The target is a bacterial Tyr recombinase domain-containing protein.

Target sequence: MKERKHLSEQEVHSLISSLPDSINHIRNQCLIAVCFSHGLRASELTGLMLSDVNMDEKTIHITRLKNGLSTNQPLQSLEYQLLIQWLEQRNTSVHYAEPWLFLSRKGGRLSRQQIFRIIRDSGLSADLNIAAHPHMLRHACGYALADRGTDTRLIQDYLGHRNIQHTVLYTASNVARFRSIKL

Starting minibinder sequence: DEEEEEIDEALYEIFSELYNIFVKLSKKFKKKGPDKKAGKIVEKIIDFFENLLDELYDKMEEREA

Folding the sequences together gives this model.
Amino acid sequence: MKERKHLSEQEVHSLISSLPDSINHIRNQCLIAVCFSHGLRASELTGLMLSDVNMDEKTIHITRLKNGLSTNQPLQSLEYQLLIQWLEQRNTSVHYAEPWLFLSRKGGRLSRQQIFRIIRDSGLSADLNIAAHPHMLRHACGYALADRGTDTRLIQDYLGHRNIQHTVLYTASNVARFRSIKL
Amino acid sequence: DEEEEEIDEALYEIFSELYNIFVKLSKKFKKKGPDKKAGKIVEKIIDFFENLLDELYDKMEEREA
């Protein structure tokens, strides 16, 4: 049976809300919300720095890898609230001076494999029917934007796509984007 | 070209399916301390597929550039 390639928006919220209480609870909620909100690859998520986030302007700088388009994007409501909580907790750590937005328990930069593990484990905690991993969150971002009727080019720029084919995938099944066409 | 795209897409679907199976299998060994050797093997397999999926996804996105 063919497995689906993305999580629904509701399933993303389940990942965030179903995390067990732990010392890393707020960090993990926040990183999942940021990953979904900006359609990040795991390596892009691990590379986020404190200096990339502007809490006063409610913006985040997204550096795209693989020659992708880097952008400044607005922080979404849920991720902003989680960032407040995470930054409060992070500021009390002995590792507060580290440059990375998300820190391991030992104060280092999170590895790509740690991101995969965090998201996989959150999917297991939410009892999802499919194993969650970072690109499912990136796809979920694309599909959620398409479901809202967002212009294809804007989605392409937001996700940092160099090629429109992946963006077309997100928009191809969206009948709503065609309803404004009048001949 | 088109043949390579079809192969990559098929591999992605297969690897995604296998990954899901091993993640589900890992639930059994996380709950049983006596099975820690099997659990370590399953975890290594999961890590292997995570790396493959990530690399394959990047390849598919780059080729389309």

All structures and binding effects described here are computed rather than measured.

The first variant, N51D, alters an asparagine in the binder's second helix that hydrogen-bonds to target R112. With this mutation, binding is predicted to be comparable, and the starting sequence remains the working design. D51 forms a salt bridge with the same arginine, apparently an even exchange.

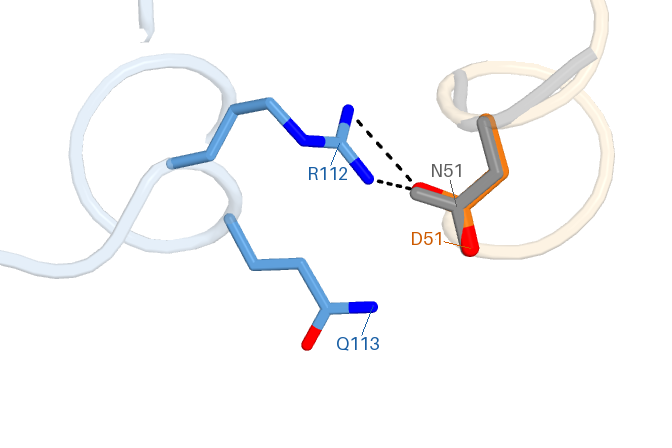
N51D beside target R112 and Q113, with the old side chain gray, the new one orange and target residues blue. Each close-up shows one of several predicted models, with close polar atoms joined by dashes; only those that persist from model to model count as bonds in the text.

D58R replaces a second-helix aspartate that pairs with target R41 and rests against K66. The modelled interface is less stable, and D58 is retained. R58 loses both contacts and lies near target R112, suggesting that repulsion has replaced attraction.

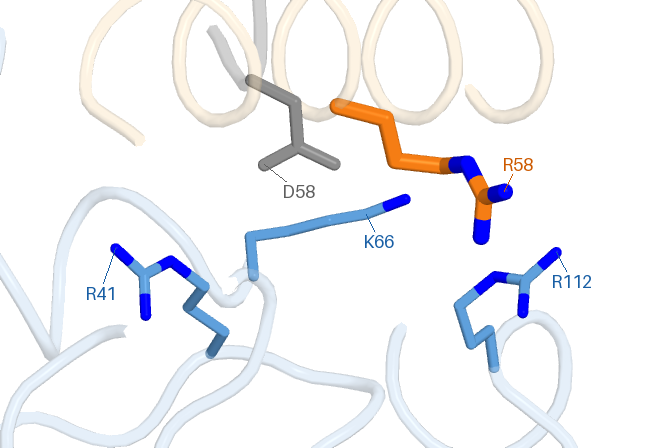
D58R with target R41, K66 and R112.

Y12N+N20W changes the first helix, where Y12 contacts target K5 and hydrogen-bonds to H135, while N20 contacts target I130 and hydrogen-bonds to the A131 backbone. Compared with the working design, predicted affinity is essentially unchanged, and neither mutation is kept. W20 spreads over target L124 and N129 through A131, whereas N12 only grazes target K5. A gain at one site may offset a loss at the other.

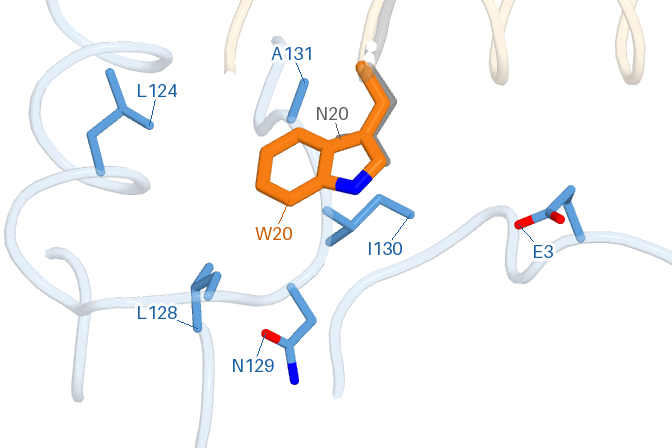
N20W among target L124, N129, I130 and A131.

E13D shortens a first-helix glutamate lying against target K2. The predicted interaction benefits, and the mutation enters the working design. D13 forms a salt bridge with target K5, perhaps because the shorter side chain positions its charge better. Farther away, the binder's M60 backbone gains a hydrogen bond to target H166.

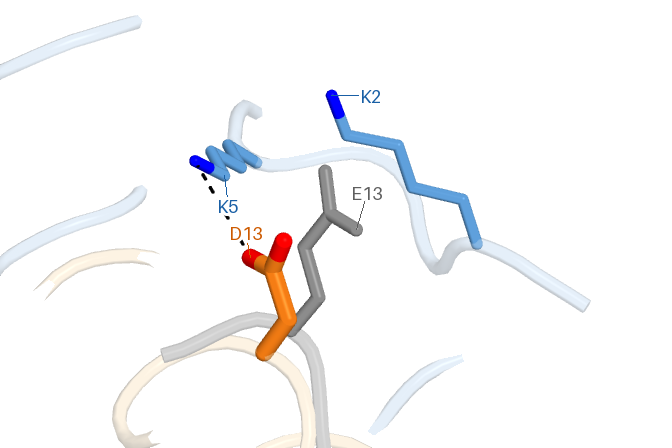
E13D with target K2 and K5.

E50K+D58E alters two second-helix acids: E50 lies against target F116 and pairs with R120, and D58 pairs with target R41. After these mutations the binder is expected to bind far more loosely, and both are discarded. No reliable bound arrangement emerges. Charge reversal beside target R120 is a plausible cause, although the longer acid at position 58 may contribute.

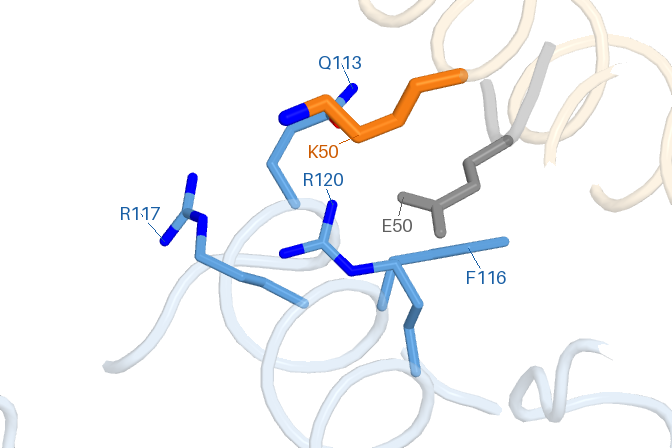
E50K near target Q113, F116, R117 and R120.

V23D replaces a first-helix valine nestled against target R120, L124 and A131. If it is made, binding is predicted to be much poorer, so valine stays. The variant cannot be placed on the target with confidence. Despite the nearby arginine, this largely nonpolar site probably cannot repay the cost of stripping water from a carboxylate.

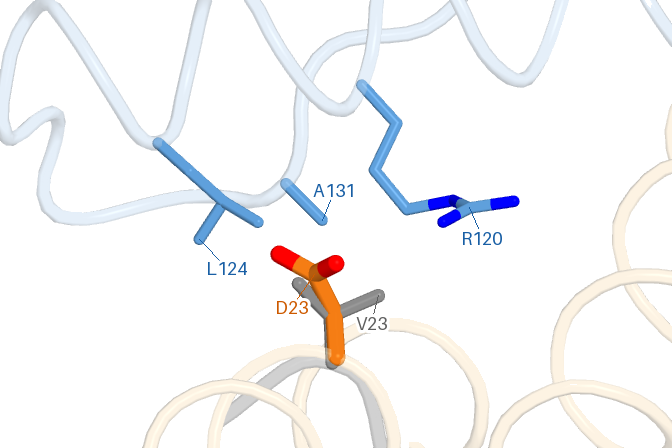
V23D laid onto the earlier design's pose, with target R120, L124 and A131.

L53Q exchanges a second-helix leucine that only brushes target H135. The computed interface is less stable, and the mutation is dropped. Q53 makes marginal contact with target H133 and H135, while binder Y12 loses its packing against H135. A polar amide may support this region less well than a hydrophobic side chain.

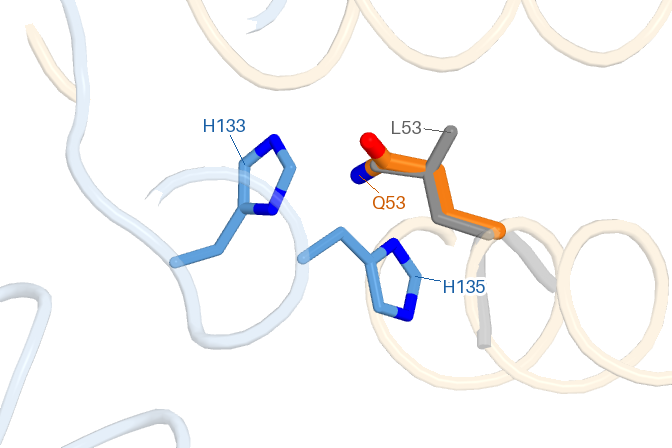
L53Q beside target H133 and H135.

N51M revisits an asparagine that now only skims target R112 and Q113. Relative to the working design, this binder shows a gain in predicted affinity, and M51 is carried forward. The methionine lies against target R112, Q113 and F116, and binder E55 gains a salt bridge to R112. Flexible nonpolar packing seems to offer more here than the charge of aspartate did.

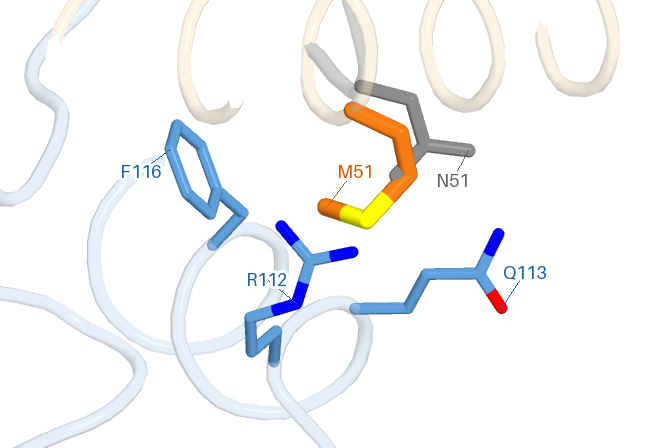
N51M with target R112, Q113 and F116.

K24S+I46S places a serine in each helix, replacing K24, which scarcely reaches target N129, and I46, which leans on target R120. The predicted interaction suffers greatly, and neither mutation is adopted. With no dependable model of the complex, the cause is uncertain. Losing the isoleucine's bulk could matter, as could serine's low helix propensity.

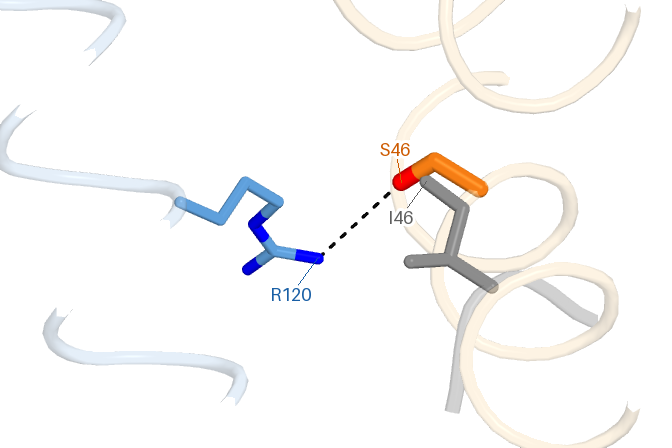
I46S beside target R120.

I46E+E61D changes that same isoleucine together with E61, which forms salt bridges with target R41 and R138 and a hydrogen bond with H161. The resulting binder is expected to bind much more loosely, and the working design stands. Again no trustworthy pose is found. Both variants that remove I46 fare very badly, which suggests a need for hydrophobic bulk there, although neither isolates it.

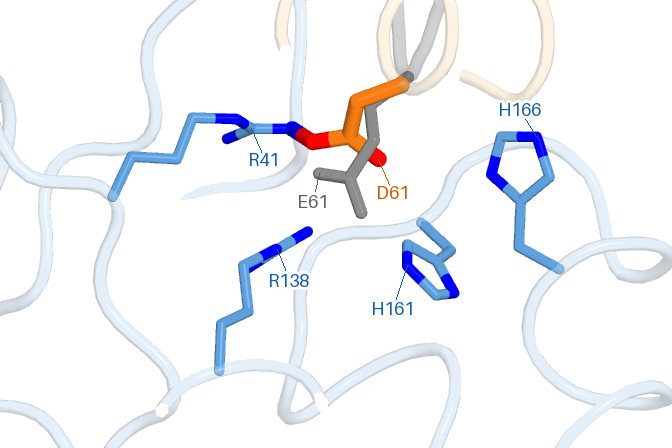
E61D among target R41, R138, H161 and H166.

D54N neutralizes a second-helix aspartate that pairs with target R112, contacts F116 and hydrogen-bonds to H135. With this mutation, predicted binding is poorer, so D54 remains. N54 still touches target R112 and F116 but lacks the salt bridge and hydrogen bond, and binder M51 loses its packing. Because the two side chains are similar in size, the charge is probably what matters.

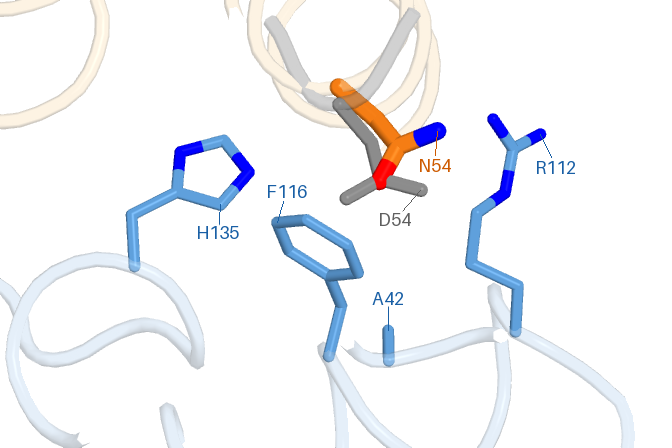
D54N with target R112, F116 and H135.

K27M+E62R replaces K27, which rests on target L124, and E62, whose backbone hydrogen-bonds to target R162. The modelled interface is about as stable as before, and the pair is set aside. M27 preserves the leucine contact and R62 lies against target K66, while binder E55 loses its salt bridge. Neither original charge appears essential.

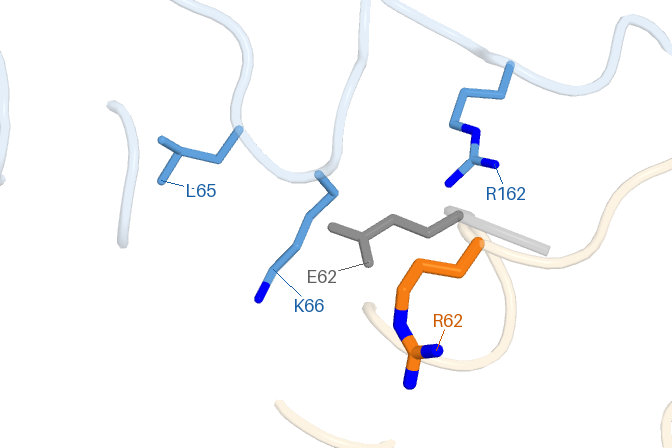
E62R near target L65, K66 and R162.

E62Y alone alters that glutamate, with its backbone bond to target R162, near the end of the second helix. Against the working design, the variant shows no appreciable change in computed affinity and is not retained. Y62 keeps the bond and adds packing against target R41, L65 and K66, so additional contact need not bring a predicted advantage.

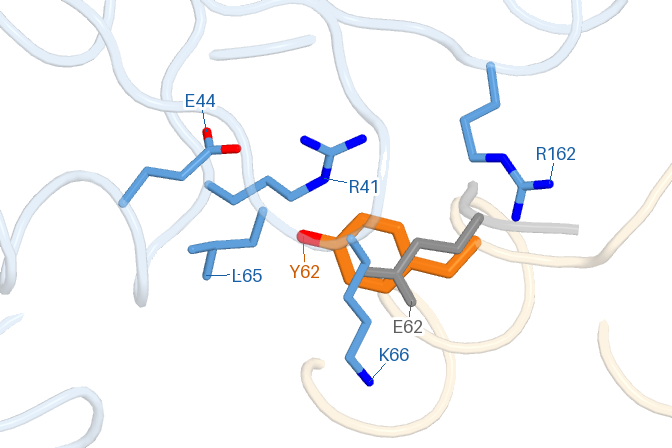
E62Y with target R41, L65, K66 and R162.

R63Q replaces the neighboring arginine, which makes only glancing contact with target N163. The predicted interaction is essentially unaffected, and R63 stays. Q63 has no persistent partner on the target, consistent with a peripheral position.

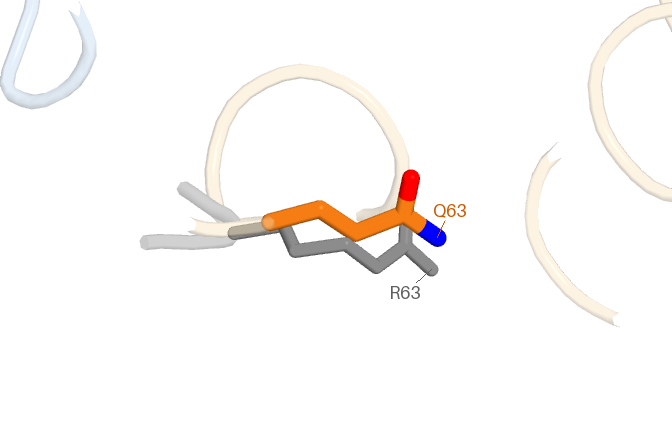
R63Q, with no target residue close enough to be drawn.

E61D+R63L changes the same arginine and shortens the glutamate that engages target R41, R138 and H161. Afterward the binder is expected to bind more loosely, and both mutations are rejected. D61 keeps the salt bridges but loses the hydrogen bond to target H161, and L63 makes no lasting contact. Since position 63 tolerated glutamine, the acid's reduced reach is the likelier cause, though an effect of leucine cannot be excluded.

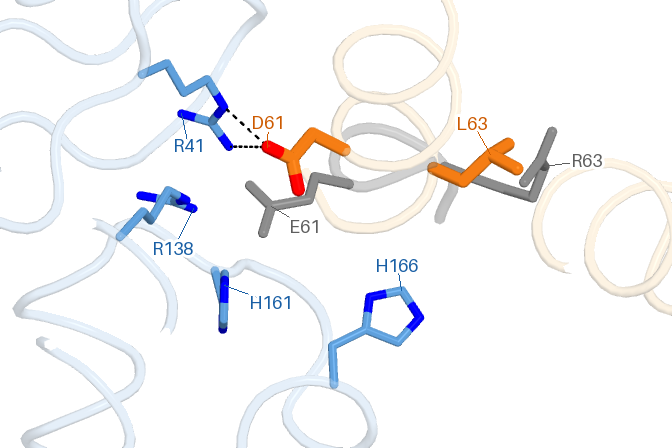
E61D+R63L with target R41, R138, H161 and H166.

L53M+A65Q changes the leucine bordering target H135 and the terminal alanine, which contacts target N163. If both mutations are made, binding is predicted to be better, and they join the working design. M53 settles against target H133, while Q65 contacts target G68 and hydrogen-bonds to its backbone. Binder Y19 also gains contact with target R120 and a hydrogen bond to the A132 backbone. These additions seem to outweigh the salt bridges lost from binder E55 to target R112 and from binder E61 to target R41, but neither mutation can be credited alone.

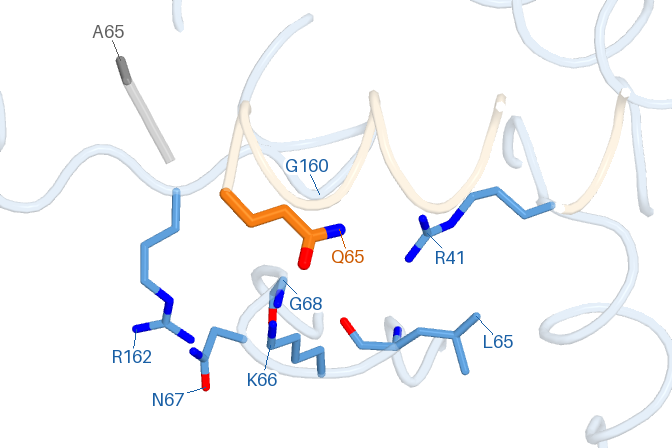
A65Q near target K66, N67 and G68, with the old binder laid onto the new pose.

A10I enlarges a first-helix alanine that has no sustained contact with the target. The interface is predicted to be about as stable as before, and alanine is kept. I10 likewise finds no partner, which probably explains the indifference, although binder D13 loses a salt bridge to target K2.

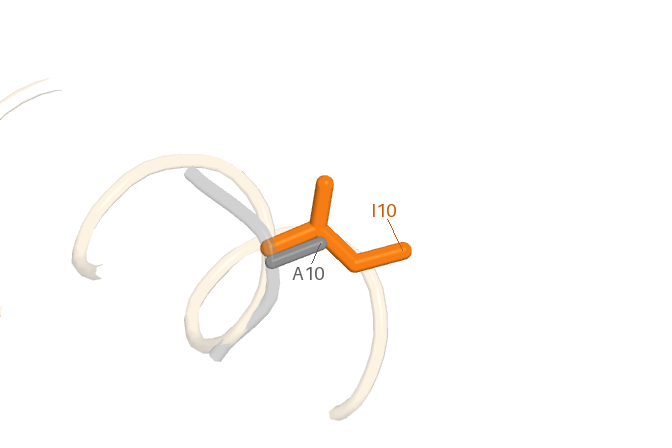
A10I, with no target residue near enough to be shown.

The best design overall carries E13D+N51M+L53M+A65Q. Its interface is modelled with confidence, and it is predicted to bind far better than the starting design.

Final sequence: DEEEEEIDEALYDIFSELYNIFVKLSKKFKKKGPDKKAGKIVEKIIDFFEMLMDELYDKMEEREQ

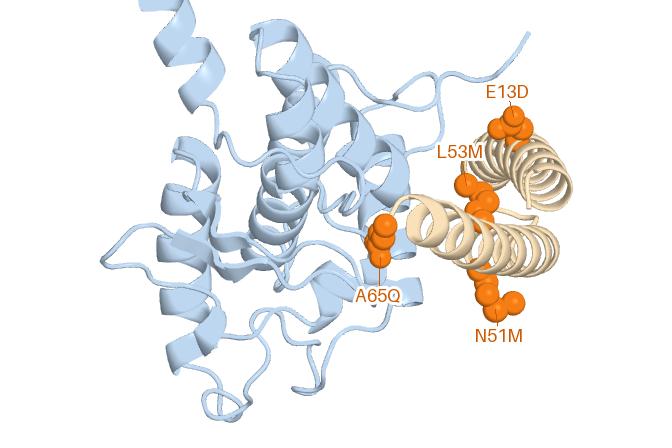
The whole final complex, with the target pale blue, the binder pale orange and side chains that differ from the start as orange spheres.

Taken together, the predictions favor a binder that meets this basic surface with well-placed acids. Aspartate is preferred at binder position 13, facing target K2 and K5, and at position 54, facing target R112 and H135. Binder D58 suits target R41. On the less direct evidence of paired mutations, glutamate is favored at position 50, against target R120, and at position 61, where it reaches both target R138 and H161.

Among these charges, the predictions favor hydrophobic side chains: binder V23 against target L124 and A131, probably I46 against target R120, and methionine at positions 51 and 53, the latter tested only alongside Q65. M51 is no longer a clear contact in the final complex, so its earlier packing may not fully explain its benefit. Binder Y12, Y19 and Y57 line target H135, H133 and H139, respectively, although their individual contributions are untested. Positions 10, 27, 62 and 63 appear more permissive. The changes to avoid are neutralizing or reversing the central acids and placing polar or charged side chains at positions 23, 53 and probably 46.